The surface that the binder covered on TusB, a protein from Vibrionaceae, combined a hydrophobic helical face with several acidic side chains and parts of the neighbouring strands and loops. The binder was a nanobody of 117 residues. All structures and binding outcomes described here came from computation, and none was measured.

The target sequence, which may be one domain of the protein: MLHIVKSLNKLDLALQYRLNGDDILLVESATYAGNPKYYRHALLKRVLDNVFLLEEDVIARGILNLISDHISLISFDDFVELTAKHAQSISW

The starting nanobody: QVQLQESGGGLVEAGGSLRLSCLGSGLPLSDYITGWFRQAPGKEREFVASIYFRTGSTNYADSVKGRFTISRDNAKNTVYLQMSSLKPEDTAVYYCAGVNYDTGPVWGQGTQVTVSS

Modelled complex:
């Protein structure tokens, strides 16, 4: 399953519902979770291989230089591939 | 149901120009990240260009930068790909695609572009 997380206050719940093989795409304000100085950033450490940030949102919010080097940024072409990889998506 | 319809393909000589259109129906494309992919015979589908719905920011594959321009007209619910300085290597079926945060990807049926030398 693909979890599309749109806001920071839903990240903890999305991680709680995540199963092995599920991917997490952070979009909109949830992209701030990619900043190591975000106080709940450590929640992502257990799932780093499955967490992605939408680059278009990161750039639009002016936070590209704040995002951890360990978190993958993806763009439109990868977003399309990620939605095709999973049978279902859920938005938070 | 959401549908995408491409148009504007055809045969053009090298160095020429074409404008592709992607018309959305059943949804406002202003809610989608929209873009173009292409697939030549015997090759994998490749990314060409995209436009981000919130800011109108654009992204291009290196092979088309400076020659292709993506744009949108929200009033017509249409995304365009202006292609110039066309090369035989640009010959492919061009597909429009859209994705948002709530649905899977939507694809058009494709339009053939053929660039002759």
């Amino acid at each position: 399953m693909l979890h599309i997380v749109k806001s920071l206050n839903k990240l903890d719940l999305a991680l709680q519902y995540r199963l092995n093989g599920d991917d997490i795409l952070l979009v909109e304000s949830a992209t701030y979770a990619g900043n190591p100085k975000y106080y709940r950033h450590a929640l992502l450490k257990r799932v780093l291989d499955n967490v992605f940030l939408l680059e278009e949102d990161v750039i639009a919010r002016g936070i590209l230089n704040l995002i951890s080097d360990h978190i993958s940024l993806i763009s439109f072409d990868d977003f399309v591939e990620l939605t095709a990889k999973h049978a279902q998506s859920i938005s938070w | 149901q959401v549908q995408l319809q491409e148009s504007g393909g055809g045969l053009v000589e090298a160095g020429g120009s074409l404008r592709l259109s992607c018309l959305g129906s059943g949804l406002p494309l202003s809610d989608y990240i929209t873009g173009w992919f292409r697939q030549a015979p015997g090759k994998e589908r490749e990314f060409v260009a995209s436009i981000y719905f919130r800011t109108g920011s654009t992204n291009y594959a290196d092979s088309v930068k400076g020659r292709f321009t993506i744009s949108r007209d929200n009033a017509k619910n249409t995304v365009y790909l202006q292609m110039s300085s066309l090369k035989p290597e640009d010959t492919a079926v061009y597909y429009c695609a859209g994705v948002n945060y709530d649905t899977g990807p939507v694809w058009g049926q494709g339009t053939q572009v053929t660039v002759s030398s």

Residues were numbered sequentially along each chain, without an antibody numbering scheme. At the start, the target's F76, F79 and V80 lay under binder residues I33 in CDR1, S50 in CDR2, V99 and P105 in CDR3, and F37, F47 and W107 in the framework. The binder's Y52, R54, Y101 and D102 met a more polar region that included the target's K6, E28, E56 and D57. Each variant was made from, and compared with, the best design so far, called the working design.

The predicted outcome of Y101→M for engagement of the target was a large loss. This CDR3 tyrosine had rested against the target's K6, V27, E28, L54 and F79, with a hydrogen bond to D57 and a backbone hydrogen bond to S91. Methionine kept some hydrophobic bulk but had neither the flat ring nor the hydroxyl, which probably suited this partly polar site. The variant could not be placed reliably on the target and was dropped.

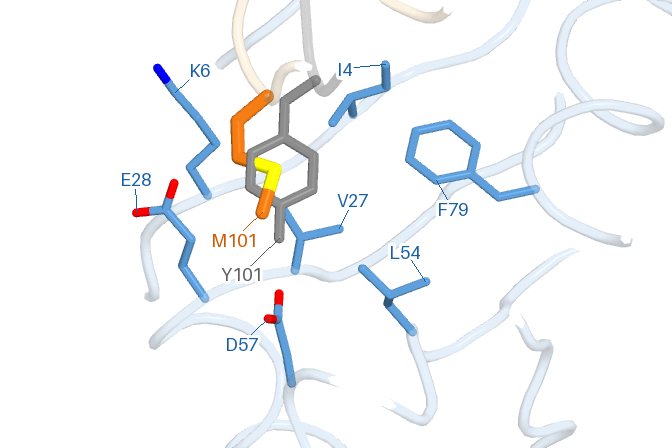
Y101→M near target residues K6, V27, E28, D57 and F79, with the old side chain in gray, the new one in orange and the target's residues in blue. Only one of the repeated predictions is pictured each time, with dashes for its possible hydrogen bonds; only those that persist from model to model count as bonds in the text.

In terms of computed binding, Y101→W was a long step backward from the working design. Tryptophan kept an aromatic ring at this CDR3 position, yet no dependable bound arrangement emerged. Aromatic character alone therefore seemed insufficient: the larger indole may have fitted poorly among the target's K6, V27 and E28, and it had no hydroxyl to offer D57. Tyrosine stayed.

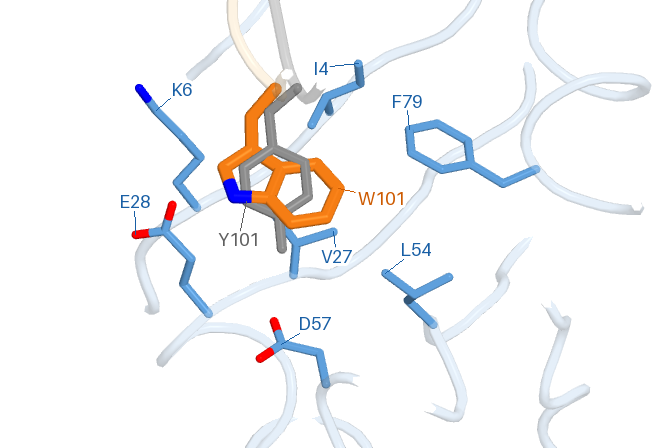
Y101→W shown with target residues I4, K6, V27, E28, L54, D57 and F79.

According to the prediction, S50→F made the binder worse at holding the target. The small CDR2 serine had sat against the target's F76, which the binder's I33, F37 and F47 also contacted. A phenyl ring can pair well with another, but here there may have been too little room. The variant's position on the target was uncertain, and the edit was not kept.

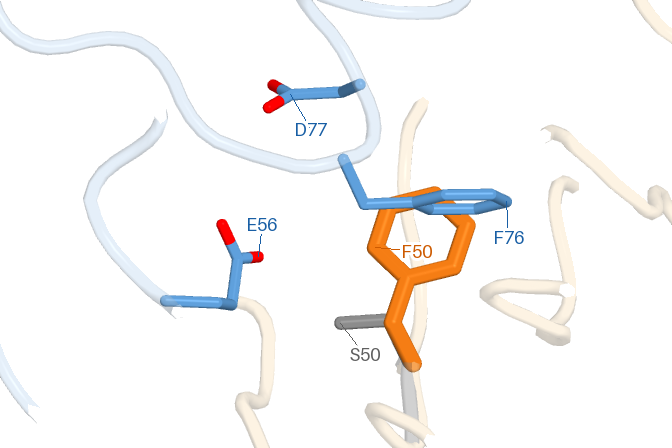
S50→F laid onto the earlier design's pose, beside target residues E56, F76 and D77.

For this binder, G35→N was predicted to hinder binding severely. The CDR1 glycine had only grazed the target's F76, and the asparagine variant gave no trustworthy complex. One plausible reading was that glycine left space for the target's ring, whereas asparagine pushed a polar amide into that space. The working design was unchanged.

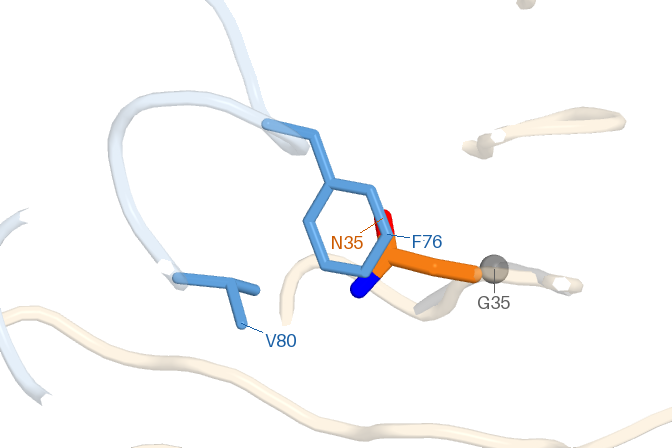
G35→N superimposed on the earlier design's pose, with target residues F76 and V80.

G35→S weakened modelled binding. The loss was smaller than with asparagine, but the light contact between glycine and the target's F76 again gave way to an unresolved binding arrangement. That even serine carried a cost suggested a tight space, or a backbone shape that favored glycine. Glycine was retained.

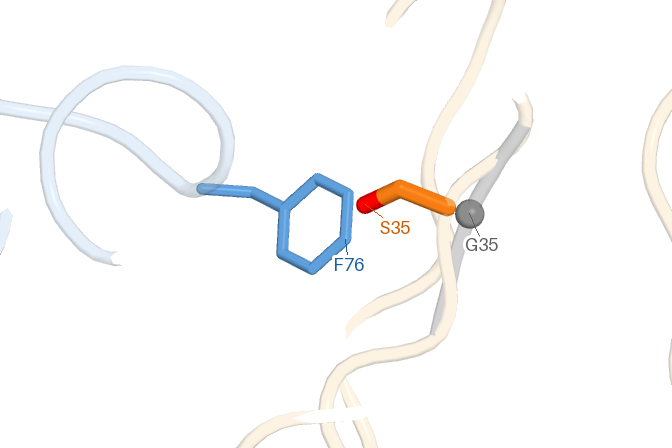
G35→S laid onto the earlier design's pose, next to target residue F76.

When Y52→V was put into the binder, predicted affinity for the target fell sharply. The CDR2 tyrosine had lain against the target's E56 and hydrogen-bonded to D57. Valine, short and nonpolar, presumably could not reach as far and had no side-chain donor for a carboxylate. Its contacts could not be assigned with confidence, and the variant was set aside.

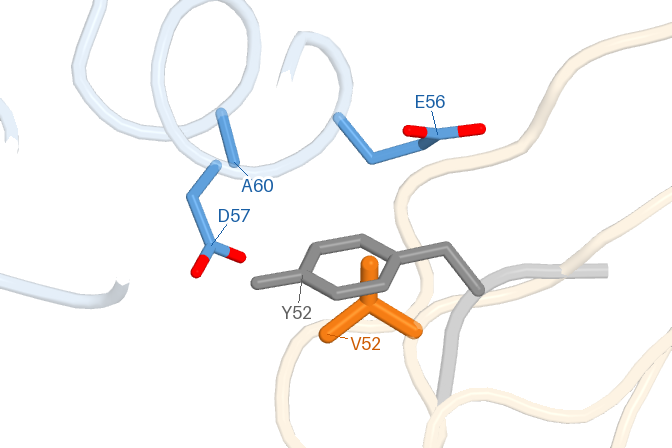
Y52→V with target residues E56, D57 and A60.

The computed outcome of Y101→V for target engagement was a heavy loss. No reliable complex replaced the one in which the CDR3 tyrosine had stretched between the target's K6, E28, D57 and F79. With flexible, larger aromatic and small branched replacements all faring badly, the site appeared to prefer tyrosine's particular combination of shape and polarity. The starting sequence remained the working design.

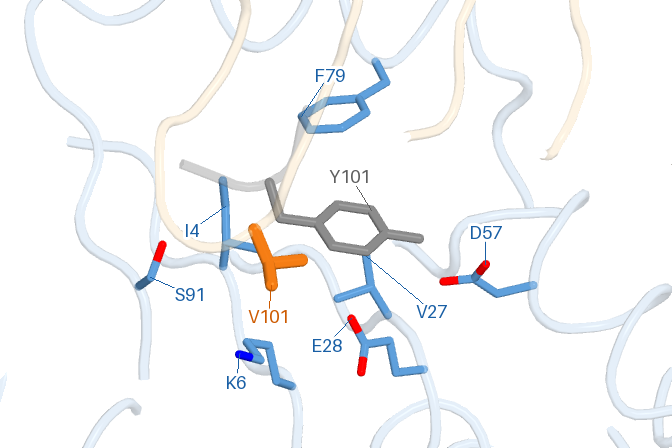
Y101→V among target residues I4, K6, V27, E28, D57, F79 and S91.

In terms of predicted binding, I33→Y was a large improvement over the working design. Isoleucine at this CDR1 position had contacted the target's F76 and F79. Tyrosine kept that packing, extended it to E56, and formed hydrogen bonds to E56 and the backbone of F76. A ring with a polar tip seemed well matched to this boundary between hydrophobic and acidic surface. Elsewhere, the binder's Y52 gained packing against the target's L54 and D57. Binder Y101 picked up the target's I4 while giving up its L54 contact and its hydrogen bonds to D57 and S91. The edit was carried forward.

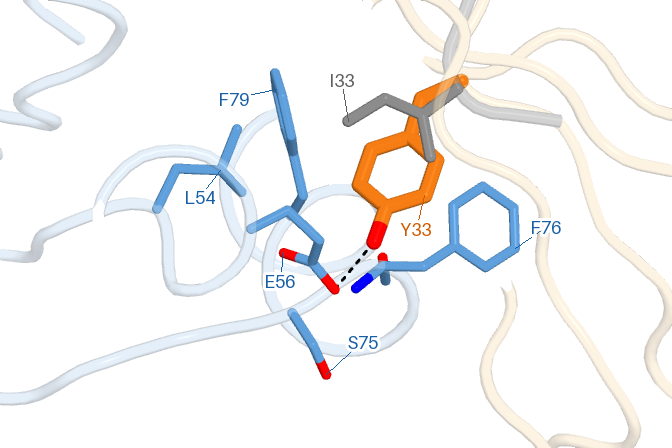
I33→Y with target residues L54, E56, S75, F76 and F79.

According to the prediction, T103→G made the binder better at holding the target. The CDR3 threonine had made no consistent target contact, and glycine only brushed the target's T83 and S89. Meanwhile, binder Y33 gained packing against target L54, and binder Y101 lost its packing against target F79. These small shifts did not clearly explain the gain, although removing a branched side chain may have let the loop settle more comfortably. The working design now carried I33→Y and T103→G.

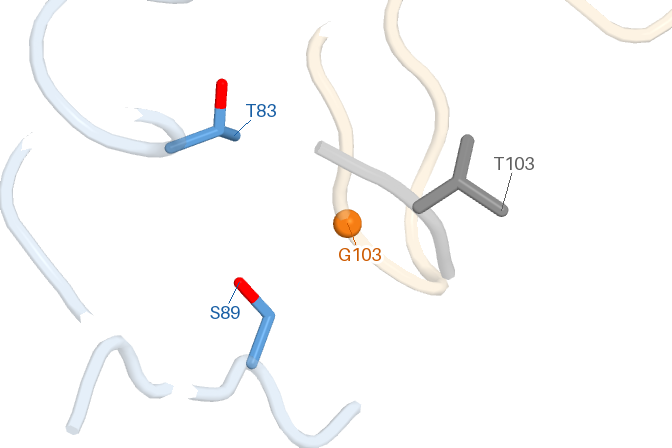
T103→G beside target residues T83 and S89.

For this binder, D102→E was roughly binding-neutral in the model. This CDR3 aspartate had formed a salt bridge with the target's K6 in the starting design, but in the working design it merely skimmed the target's S89 and S91. Glutamate kept the charge, added length and made a hydrogen bond to S91. That bond may have been worth little against competition from water and the cost of ordering a longer side chain. Aspartate stayed.

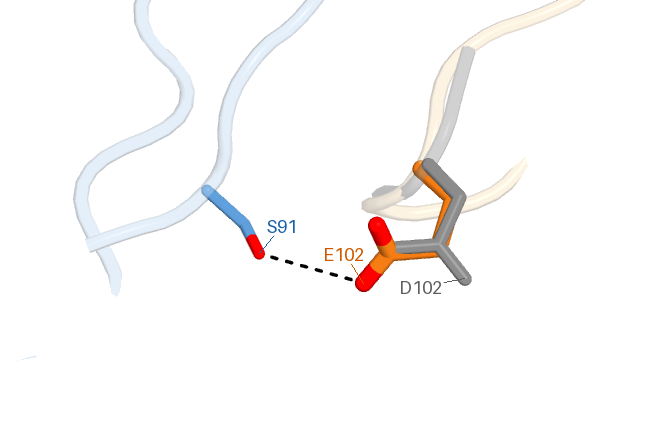
D102→E next to target residue S91.

Y33→A weakened predicted binding. The CDR1 tyrosine had by now been packing against the target's L54, E56, F76 and F79 and hydrogen-bonding to E56 and S75, whereas alanine retained only the F76 contact. Binder N59 also lost its hydrogen bond to E56, and the binder's Y52 and R54 lost some packing. New interactions appeared, including a salt bridge from binder R45 to target E81 and hydrogen bonds from binder S57 to target E56 and binder Y101 to target D57. They apparently did not make up for the missing tyrosine, and the edit was discarded.

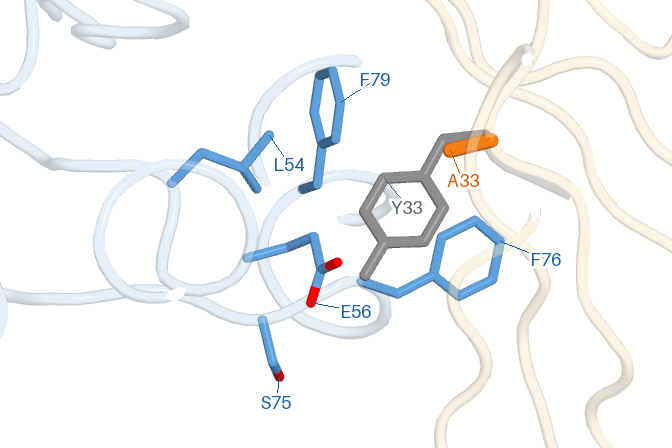
Y33→A with target residues L54, E56, S75, F76 and F79.

When T34→V was put into CDR1, computed affinity for the target fell. Both residues made only glancing contact with the target's F76, so direct contacts did not explain the loss. The adjacent binder Y33, however, lost its packing and hydrogen bond to target E56 and bonded to target D57 instead. Binder Y101 also gained a bond to D57, while binder Y52 left target L54. Replacing threonine's hydroxyl with a methyl group may have changed how the loop presented Y33. Threonine was kept.

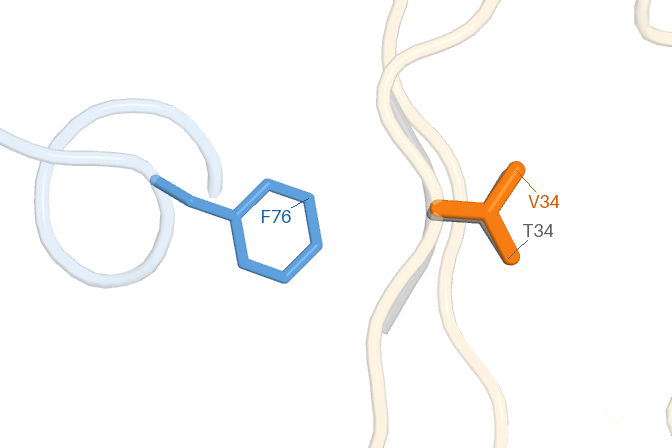
T34→V near target residue F76.

The modelled outcome of T55→A for engagement of the target was a loss. The CDR2 threonine had lightly touched the target's A60, and alanine had no lasting contact. Nearby, binder Y52 lost packing against target L54 and D57, and binder R54 lost packing against target E28. The binder's Y101 gained hydrogen bonds to target D57 and S91, and its D102 also bonded to S91, evidently without compensating. Threonine may have helped hold CDR2 in shape, and it stayed in the working design.

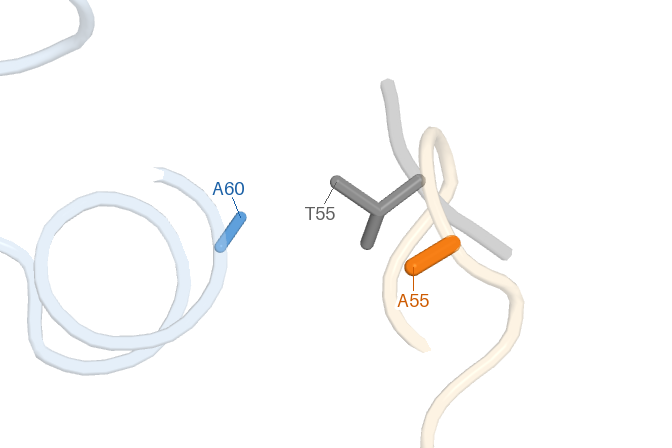
T55→A beside target residue A60.

In terms of expected binding, N59→Q was neither a clear gain nor a clear loss relative to the working design. The CDR2 asparagine had hydrogen-bonded to the target's E56. Glutamine preserved that bond and also reached the target's S75. Either amide seemed adequate here, with the added bond perhaps offset by glutamine's greater flexibility. The edit was not carried forward.

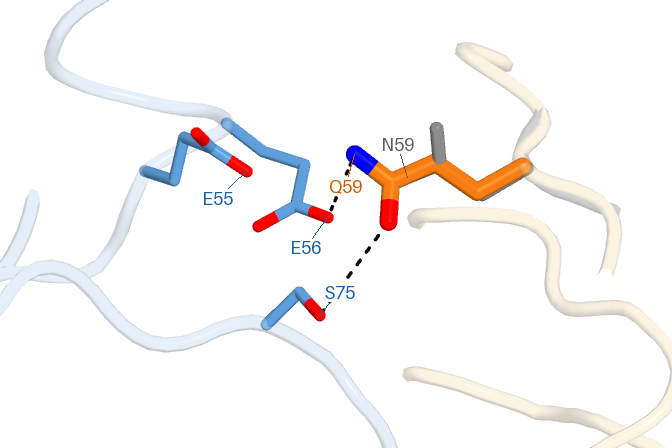
N59→Q with target residues E55, E56 and S75.

According to the prediction, Y33→H made the binder much worse at holding the target. Histidine in CDR1 still lay against the target's L54, F76 and F79, but lacked tyrosine's packing against E56 and its hydrogen bonds to E56 and S75. Binder N59 lost its E56 bond too, and the binder's Y52 and R54 lost packing, although its Y101 regained contacts with target L54, D57 and F79. Histidine fared worse than alanine despite preserving more packing, so lost contacts alone did not account for the result. Placing a polar ring against hydrophobic residues without suitable bonding partners may have added a penalty. Tyrosine was retained.

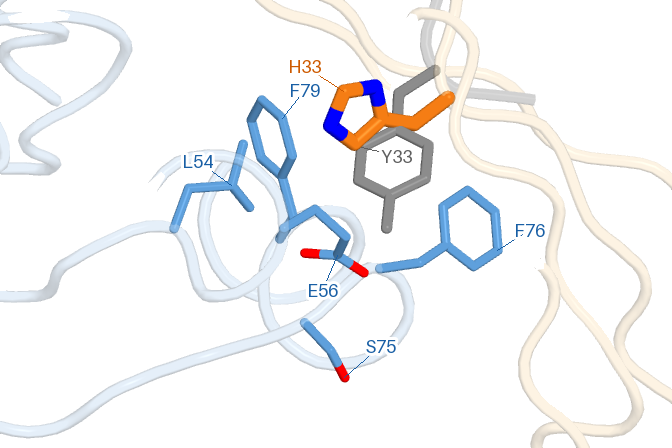
Y33→H among target residues L54, E56, S75, F76 and F79.

For this binder, G35→R was computed to hinder binding greatly. A long, charged side chain replaced the CDR1 glycine at the edge of the target's F76, and no convincing bound arrangement was found. The acidic target residues nearby offered no apparent rescue. As with asparagine and serine, the simplest inference was that the position had little room for a side chain. The edit was rejected.

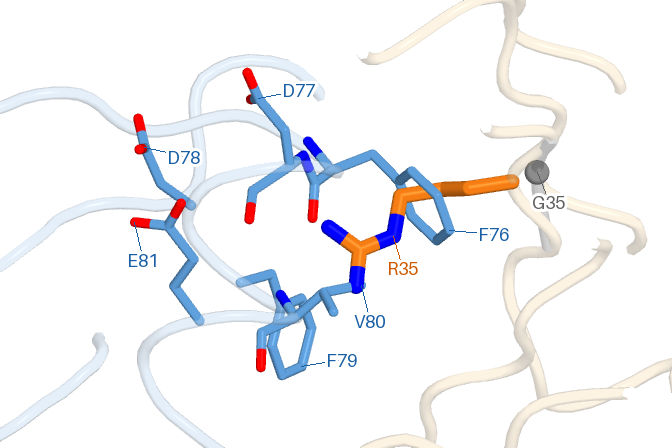
G35→R laid onto the earlier design's pose, with target residues F76, D77, D78, F79, V80 and E81.

Y52→N strongly weakened predicted binding. The CDR2 tyrosine had packed against the target's L54, E56 and D57 and hydrogen-bonded to D57, whereas asparagine packed against and bonded to E56 alone. Binder Y33 switched its hydrogen bond from E56 to D57, and binder N59 lost its bond to E56. Together with the valine result, this suggested that a short side chain, polar or not, could not replace tyrosine's reach and broad ring. The working design stayed as it was.

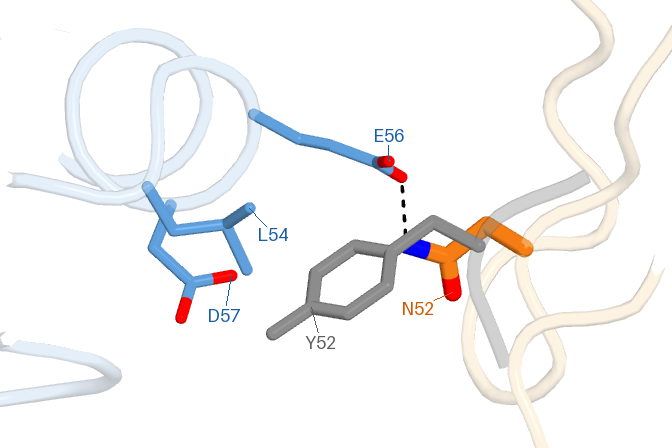
Y52→N with target residues L54, E56 and D57.

The best design overall carried I33→Y and T103→G. It was predicted to bind far better than the starting nanobody, with moderate confidence in its modelled interface.

Its sequence: QVQLQESGGGLVEAGGSLRLSCLGSGLPLSDYYTGWFRQAPGKEREFVASIYFRTGSTNYADSVKGRFTISRDNAKNTVYLQMSSLKPEDTAVYYCAGVNYDGGPVWGQGTQVTVSS

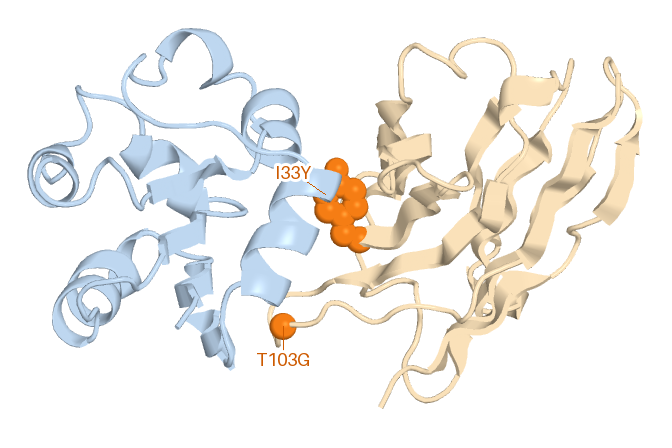
The whole final complex, with the target in pale blue, the binder in pale orange and the edits I33→Y and T103→G marked by orange spheres.

Taken together, the predictions favored a binder that covered the target's F76, F79 and V80 with hydrophobic side chains and met the acidic border with tyrosines. The binder's F37, F47, V99, P105 and W107 supplied much of the hydrophobic cover, and its R54 formed a salt bridge with target E28, though none of these was varied. Tyrosine was preferred over every alternative tried at binder position 33, where it linked the target's aromatic patch to E56 and S75; at position 52, where it engaged L54, E56 and D57; and at position 101, where it finally lay against I4, K6, V27 and E28 and hydrogen-bonded to E28.

Around these residues, the predictions favored glycine at binder positions 35 and 103, a small serine at 50, and threonines at 34 and 55 that may have supported the loops. Either amide served at 59 and either acid at 102, where extra hydrogen bonding brought no clear benefit. The changes to avoid, by these predictions, were adding bulk at binder positions 35 or 50 beside the target's F76, replacing the interface tyrosines, and trading those threonines for nonpolar residues, however little they touched the target.